# Mutating an antibody Fv against the RelE toxin of Weissella confusa

The starting design was an antibody Fv modelled against a largely helical, acidic face of the addiction module toxin RelE from Weissella confusa.

Target, possibly a single domain: MEEQLTFPDGLKPVLPNVFLSRVTRFIADNDLKDISEDIYDELEAAVDFLAETNTLPPEYKLHLLVKQPWLGYLEFHLFDDILIIAKYNNRQNTFKFLWIKTHEELHDGNIE

Starting design: VH: QVQLQHSGGGLEQPGGSLRISCAASGFTVSSFAMSWVRQAPGKGLQWVSTIRRILGITHYADSVRGRFTVSRDTSKNMVYLQMNSLRVEDTALYYCVKEGSLEDFWGQGTLVTVSS VL: DIQMTQSPATLSVSPGETVTLSCRASQSVNNKLAWYRHKAGQAPMILVSGASTLASGAPARFSGSGYGTEFTLTITSLQSEDFAVYYCLQYNSRPWTFGQGTKVEVK

The two are predicted to dock like this:
């Protein structure tokens, strides 16, 4: 039974330009152009849920990462093998999107 | 509070052009996906166009692709739909929509009439 | 384009009744299905998204179910404001498409 991570009311999702650049490169590097619209649609939905409900539906499998180099980061599944890495800032109540990776890329520990 | 104020509707002839507008207050238009949805007289709803918050990517229904252009102006907090090569079947009440997964907000709509 | 077919076209019922509306997609839309209520003279109101998740501000008497191609909206104990037209919307594939609507009217 998985506990649902929930944040205080007024959670602010943040998509920095560097994250958006990483999404564009991720799509190109993994030959995902044929599902690029689905990726952007699902990102839009995730942002909406975070802003509207201060959490994500269980299907996203939002959880804390507990091993280096990712200790203290959050992860959720956009799709089966497409993962979003994020960070919560409790002073600002912000959910900051940082990386998009496959399981293999996450396992490699690449922080770029 | 969220408000969407429509303007620019009216009567036009087939082949003409018209720009309809949606002025937003209570939120920044670039922080949400914004859509146009229309309802022709006696008909159901039709999703017409979207401009996404992410990269400003635009989408169109097949019936309007190549003729309509959705855009936004963050400095004026406006969303626009430029409608070119108008056809009689474009006659409809046009709604501006602030998108969300569990919350959306619809304007009151503006009427566009295309008749010869 | 994905075609969305709603049934019945019109439903005549009394206040307080429980009704079920149906929506069928021409191909799978997974759970990317929303329901709207559209009362005359007002803008449409989202009731359900993700096939089964109640929208913020939507009354608890609304519930949705389904996955893939077959979806239902159930309204328990109809209220006066529920006599309206209901639309399903698939947002799985661009262009997003609505069903043609089901009119719920007082018997």
């Amino acid at each position: 039974m998985e506990e649902q991570l929930t944040f205080p009311d007024g959670l602010k999702p943040v998509l920095p330009n560097v994250f958006l650049s990483r999404v564009t490169r991720f799509i190109a590097d993994n030959d995902l152009k044929d599902i690029s619209e689905d990726i952007y649609d699902e990102l839009e939905a995730a942002v909406d849920f975070l802003a509207e409900t201060n959490t994500l539906p269980p299907e996203y499998k939002l959880h804390l990462l507990v091993k280096q180099p990712w200790l203290g980061y959050l992860e959720f599944h956009l799709f089966d093998d497409i993962l979003i890495i994020a960070k919560y800032n409790n002073r600002q109540n912000t959910f900051k999107f940082l990386w998009i990776k496959t399981h293999e890329e996450l396992h490699d520990g690449n922080i770029e | 509070q969220v408000q969407l104020q429509h303007s620019g509707g009216g009567l036009e002839q087939p082949g003409g052009s018209l720009r309809i507008s949606c002025a937003a207050s209570g939120f920044t238009v670039s922080s949400f996906a914004m859509s146009w949805v229309r309802q022709a007289p006696g008909k159901g709803l039709q999703w017409v166009s979207t401009i996404r918050r992410i990269l400003g990517i635009t989408h169109y229904a097949d019936s309007v692709r190549g003729r309509f252009t959705v855009s936004r102006d963050t400095s004026k907090n406006m969303v626009y739909l430029q409608m070119n090569s108008l056809r009689v079947e474009d006659t409809a009440l046009y709604y501006c929509v602030k998108e969300g997964s569990l919350e959306d907000f619809w304007g009151q709509g503006t009427l566009v009439t295309v008749s010869s | 384009d994905i075609q969305m077919t709603q049934s019945p076209a019109t439903l005549s019922v009394s206040p307080g009744e429980t009704v079920t509306l149906s929506c069928r997609a021409s191909q799978s839309v997974n759970n990317k299905l929303a329901w709207y209520r559209h009362k005359a003279g007002q803008a449409p109101m989202i009731l359900v998204s993700g096939a089964s998740t109640l929208a913020s501000g939507a009354p608890a008497r609304f519930s949705g179910s389904g996955y893939g191609t077959e979806f239902t909206l159930t309204i328990t104990s109809l209220q006066s404001e529920d006599f309206a037209v209901y639309y399903c919307l698939q947002y799985n594939s661009r262009p997003w498409t609505f069903g043609q609507g089901t009119k719920v009217e007082v018997k």

Numbering is sequential along each chain; binder residues are marked VH or VL, and unmarked residues belong to the target. All structures were computed, and each mutation's effect was judged from a model's assessment of the interface, not measured.

CDR-H2 lay across Y40 and E44, with VH R52 forming a salt bridge to D41 and VH R53 to E44 and D48. CDR-H3 rested against F49 and hydrogen-bonded to D48 and E52. VL K32 paired with E42, and VL R94 with D41. Each trial was built on the running best and compared with it.

## 1. VH L102F

VH L102, in CDR-H3, packed against F49 and made a backbone hydrogen bond to E52. Phenylalanine here was predicted to impair binding severely, and the complex could not be modelled reliably. A rigid ring may have fitted poorly beside F49, disturbing the backbone's approach to E52.

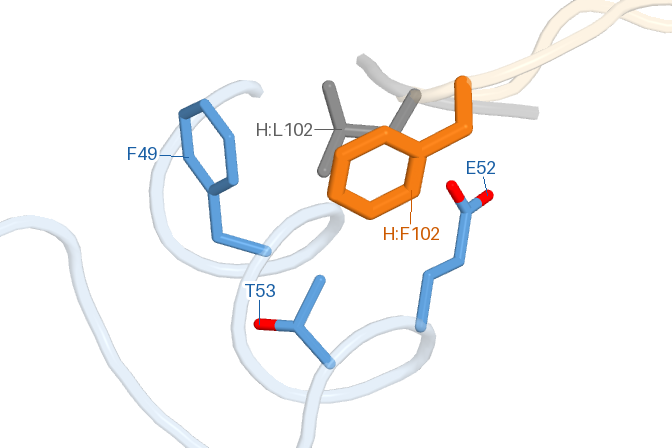
VH L102F near F49, E52 and T53, with the old side chain gray, the new one orange and target residues blue. Each close-up shows one of several predicted models, with close polar atoms joined by dashes; the text goes by what most predictions agree on, which may be fewer bonds.

## 2. VH I54P and VH L102V

VH I54, in CDR-H2, lay against L15, Y40, L43 and E44, with a backbone hydrogen bond to E44. It became proline, while VH L102, beside F49, became valine. The pair underperformed badly in silico, leaving the pose uncertain. Proline lacks a backbone NH and valine has less reach than leucine, so either could have been responsible.

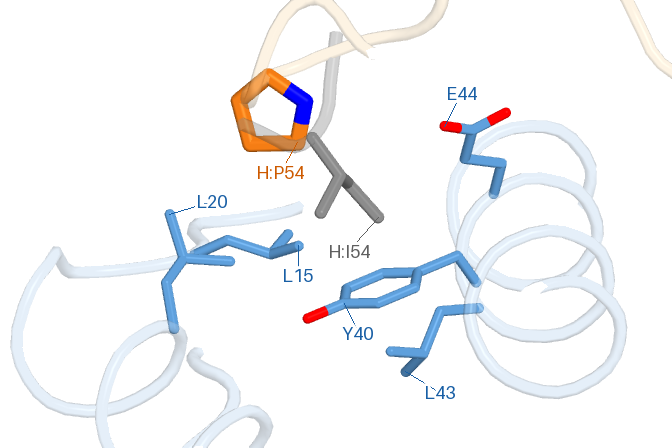
VH I54P near L15, L20, Y40, L43 and E44.

## 3. VH R52G and VL W96Y

VH R52 paired with D41, hydrogen-bonded to the E37 backbone and packed against Y40, D41 and E44. VL W96, in CDR-L3, only grazed D41. Together these mutations were predicted to be very harmful, and no dependable pose emerged. Losing the well-connected arginine was the likelier cause, although it was not tested alone.

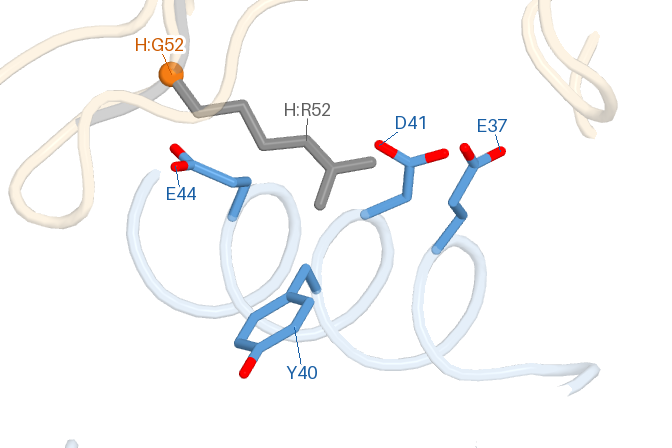
VH R52G, superimposed on the earlier design's pose, near E37, Y40, D41 and E44.

## 4. VH L102D and VL K32T

This trial replaced VH L102, beside F49, and VL K32, the CDR-L1 partner of E42. Binding was predicted to be greatly impaired, with the Fv's placement unresolved. Aspartate put negative charge near E52 and threonine could not form the salt bridge; both plausibly suited an acidic surface poorly.

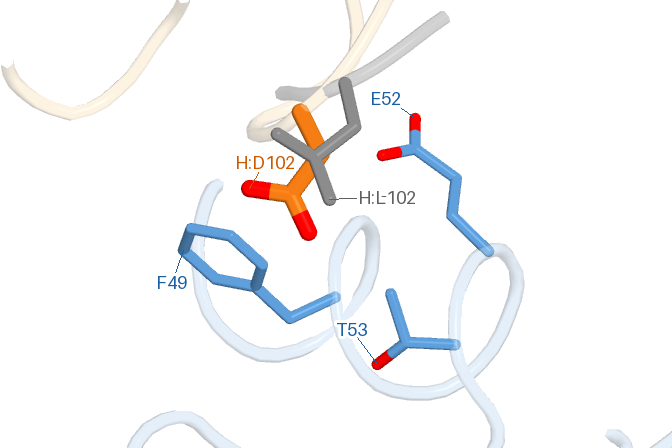
VH L102D, superimposed on the earlier design's pose, near F49, E52 and T53.

## 5. VH L102F and VL R94G

Phenylalanine again replaced the leucine against F49, while glycine replaced VL R94, the CDR-L3 partner of D41. The variant underperformed by a wide margin in silico and had no trustworthy pose. Since VH L102F alone had done likewise, this said little about VL R94.

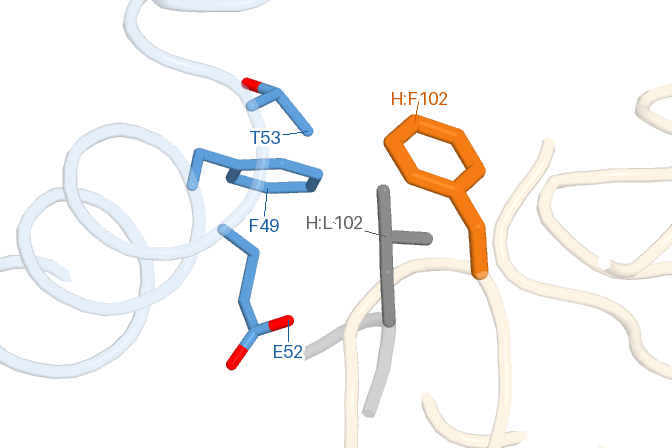
VH L102F near F49, E52 and T53.

## 6. VH R53H and VH L55V

In CDR-H2, VH R53 paired with E44 and D48 and lay against V47, while VH L55 touched L20 and Y40. Changing both was predicted to be harmful, and the pose became uncertain. Histidine is shorter than arginine and mostly neutral, and valine offers less nonpolar surface than leucine; either loss may have mattered.

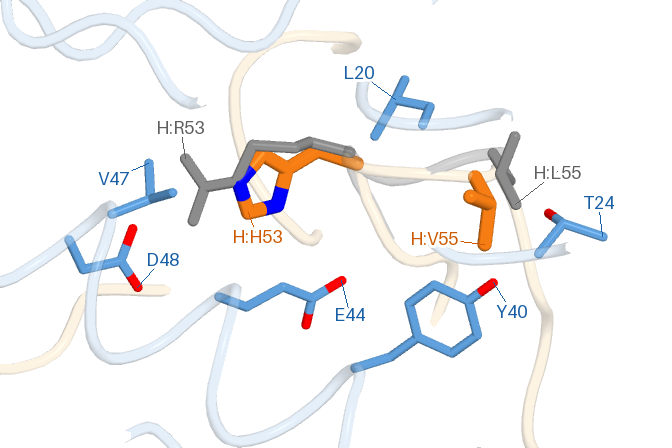
VH R53H and VH L55V near L20, T24, Y40, E44, V47 and D48.

## 7. VH F32R and VH S101A

VH F32, in CDR-H1, had no consistent target contact. VH S101, in CDR-H3, hydrogen-bonded to D48 and E52 and touched F49. The double mutant outperformed the starting design in silico and became the running best.

VH A101 packed against D48 and F49 and kept the backbone bond to E52. VH R32 brushed D48 and A51, while VH R53 lost its hydrogen bond to the E44 backbone. Positive charge near D48 and a snug methyl group could each have helped.

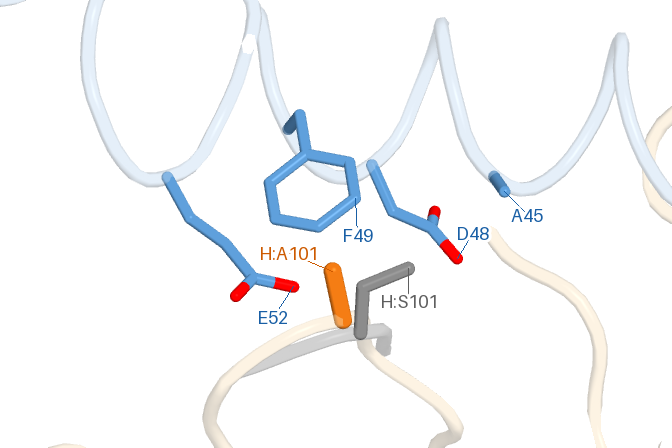
VH S101A near A45, D48, F49 and E52.

## 8. VH A101Y

Tyrosine replaced the new alanine that lay against D48 and F49. This was predicted to impair binding. VH Y101 kept the F49 contact and the backbone bond to E52 but no longer packed against D48, suggesting that the site favored something smaller.

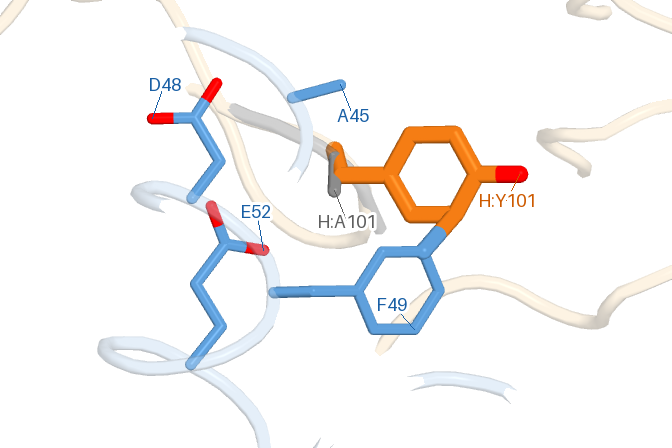
VH A101Y near A45, D48, F49 and E52.

## 9. VH T28D

VH T28, in CDR-H1, made no lasting contact with the target. Aspartate was predicted to be helpful and was carried forward. It made no lasting contact either, so the contacts did not explain the gain.

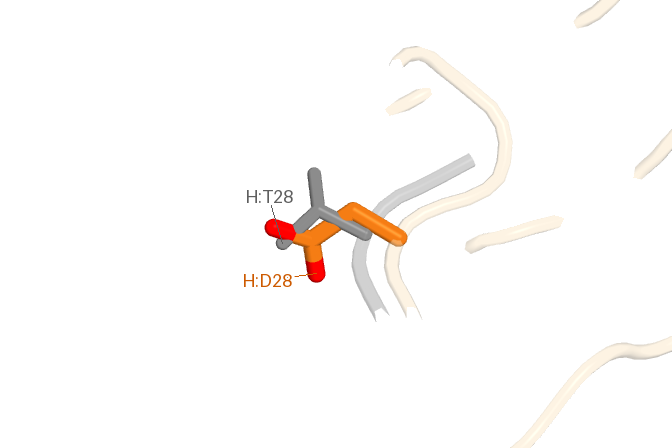
VH T28D, with no target residue close enough to draw.

## 10. VH I54R

Arginine replaced the isoleucine lying against L15, Y40, L43 and E44. A severe impairment of binding was predicted, and the model settled on no reliable pose. Despite the surrounding acids, this patch was largely nonpolar and probably could not accommodate a long, charged side chain.

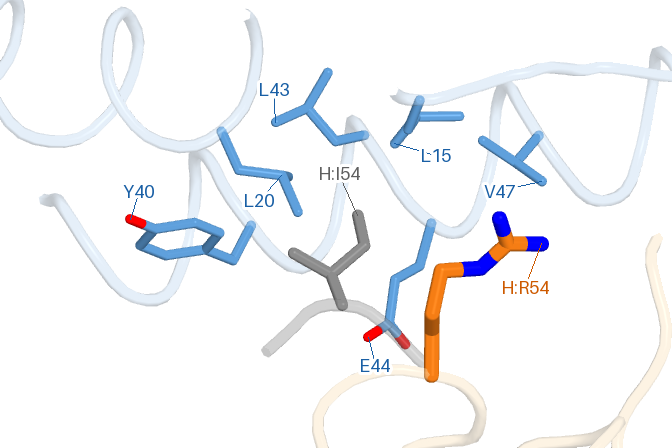
VH I54R near L15, L20, Y40, L43, E44 and V47.

## 11. VH A101S

VH A101, against D48 and F49, was returned to serine. The reversion underperformed in silico. Serine hydrogen-bonded to the A45 backbone and kept its F49 and E52 contacts, but packing against D48 disappeared, as did the backbone bond from VH E103 to E52. This isolated a preference for alanine in this background, perhaps because a hydroxyl shifted the loop.

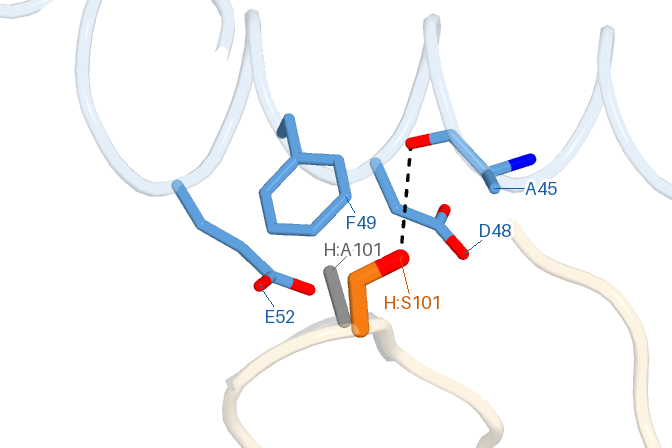
VH A101S near A45, D48, F49 and E52.

## 12. VL N31G and VL R94S

VL N31, in CDR-L1, had slight contact with E59, and VL R94 paired with D41. Mutating both was predicted to be harmful. Neither new residue engaged the target consistently, and VH R52 lost a hydrogen bond it had by then formed to the Y40 backbone. The missing salt bridge was a plausible cause, though not an isolated one.

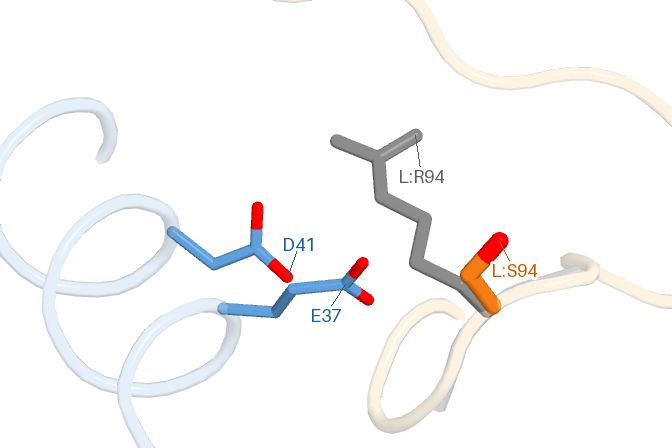
VL R94S near E37 and D41.

## 13. VH A101T

Threonine was next to replace the alanine beside D48 and F49. It was predicted to impair binding. VH T101 kept alanine's contacts, touched A45 and added a hydrogen bond to E52, but VH E103 lost contact with E52, including its backbone bond. As with serine and tyrosine, a group larger than methyl seemed to alter the loop's seating.

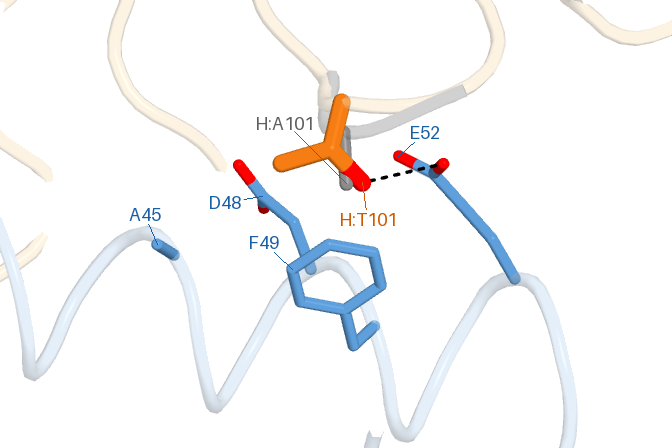
VH A101T near A45, D48, F49 and E52.

## 14. VH I57S and VL S93K

VH I57, in CDR-H2, rested on Y40, whereas VL S93, in CDR-L3, had no regular partner. The combination was predicted to improve binding and became the running best.

VH S57 still touched Y40, and VL K93 formed a salt bridge with D38. VH R52 gained a salt bridge to E37 but lost its bonds to the E37 and Y40 backbones and its packing against D41. VH R53 recovered salt bridges to E44 and D48 that had lapsed. Better charge pairing likely contributed, but neither mutation could be credited alone.

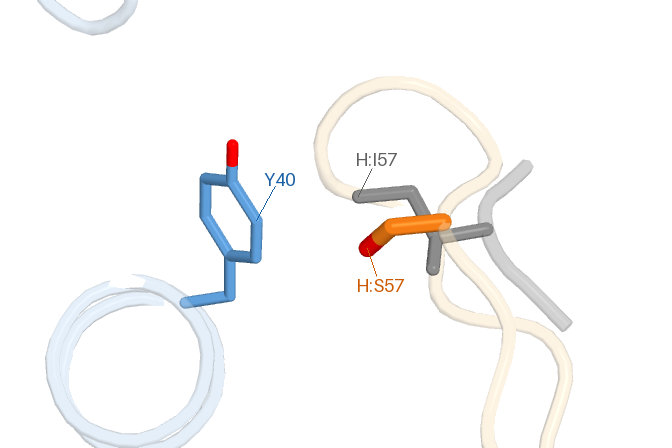
VH I57S near Y40.

## 15. VH S31I

VH S31, in CDR-H1, had no persistent target contact. Isoleucine was predicted to be harmless but no better, and was not kept. It too stayed clear of the target. VH A33 gained packing and a backbone bond with E44, while VH R52 lost packing there and VH R53 lost its salt bridges; these shifts may have offset each other.

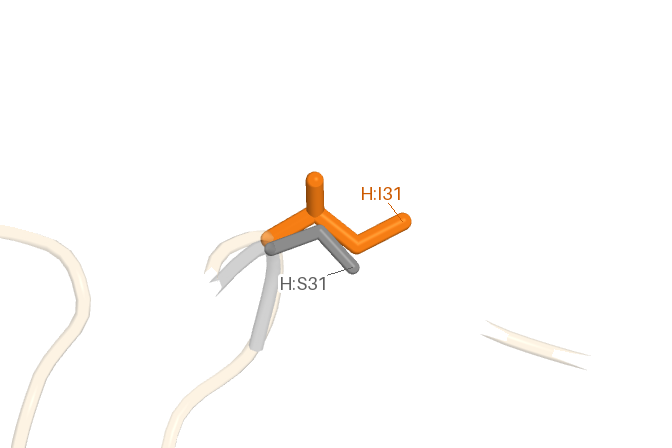
VH S31I, with no target residue close enough to draw.

## 16. VH L55G

VH L55 by now packed only against Y40. The glycine variant underperformed in silico. VH G55 scarcely reached Y40 and VH S57 lost contact with it, although VH I54 regained L15 and VH R52 its bond to the E37 backbone. Reduced cover of the tyrosine ring, or a floppier loop, probably outweighed those gains.

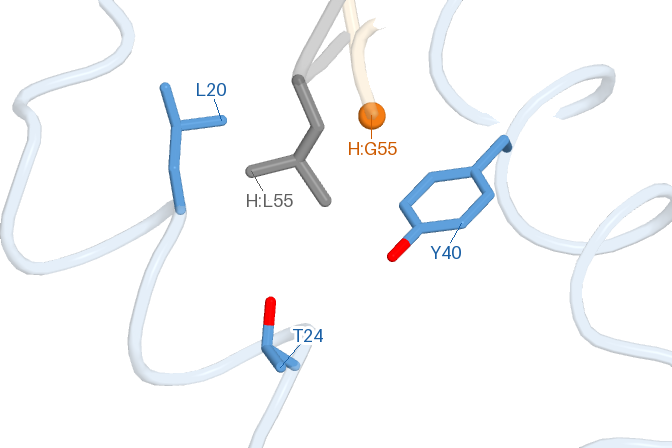
VH L55G near L20, T24 and Y40.

## The best design and what the target favored

The best design came from trial 14 and carried VH T28D, F32R, I57S and S101A with VL S93K. It far outperformed the starting design in silico, with a confidently predicted interface.

Final design: VH: QVQLQHSGGGLEQPGGSLRISCAASGFDVSSRAMSWVRQAPGKGLQWVSTIRRILGSTHYADSVRGRFTVSRDTSKNMVYLQMNSLRVEDTALYYCVKEGALEDFWGQGTLVTVSS VL: DIQMTQSPATLSVSPGETVTLSCRASQSVNNKLAWYRHKAGQAPMILVSGASTLASGAPARFSGSGYGTEFTLTITSLQSEDFAVYYCLQYNKRPWTFGQGTKVEVK

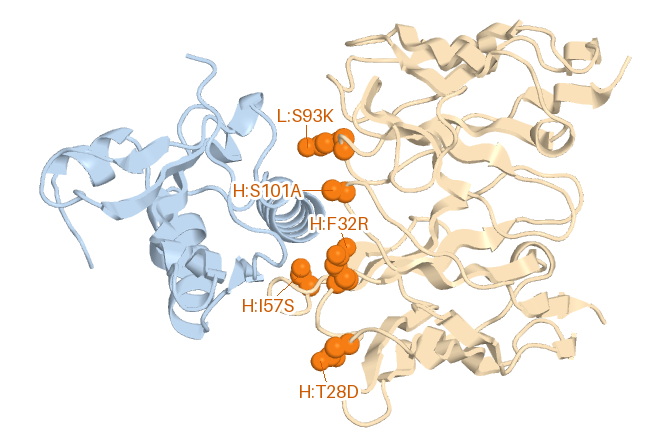
The final complex, with the target pale blue, the binder pale orange and side chains that differ from the start as orange spheres.

The predictions favored basic side chains facing the target's acids. In the final model, VH R32 paired with D48 and E52, VH R52 with E37 and D41, and VH R53 with E44 and D48. VL K32, VL K93 and VL R94 met E42, D38 and D41, respectively. None was changed alone, so their individual worth remained uncertain.

Between these charges, the predictions favored aliphatic residues: VH I54 against L20, Y40 and L43, VH L55 on Y40, and VH L102 against F49 and T53. VH position 101 fared best as alanine, with the backbone of VH residues 101 to 103 hydrogen-bonded to E52. They disfavored arginine at VH 54, glycine at VH 55, phenylalanine at VH 102, and serine, threonine or tyrosine at VH 101, as well as every combination that removed a salt-bridging arginine or lysine.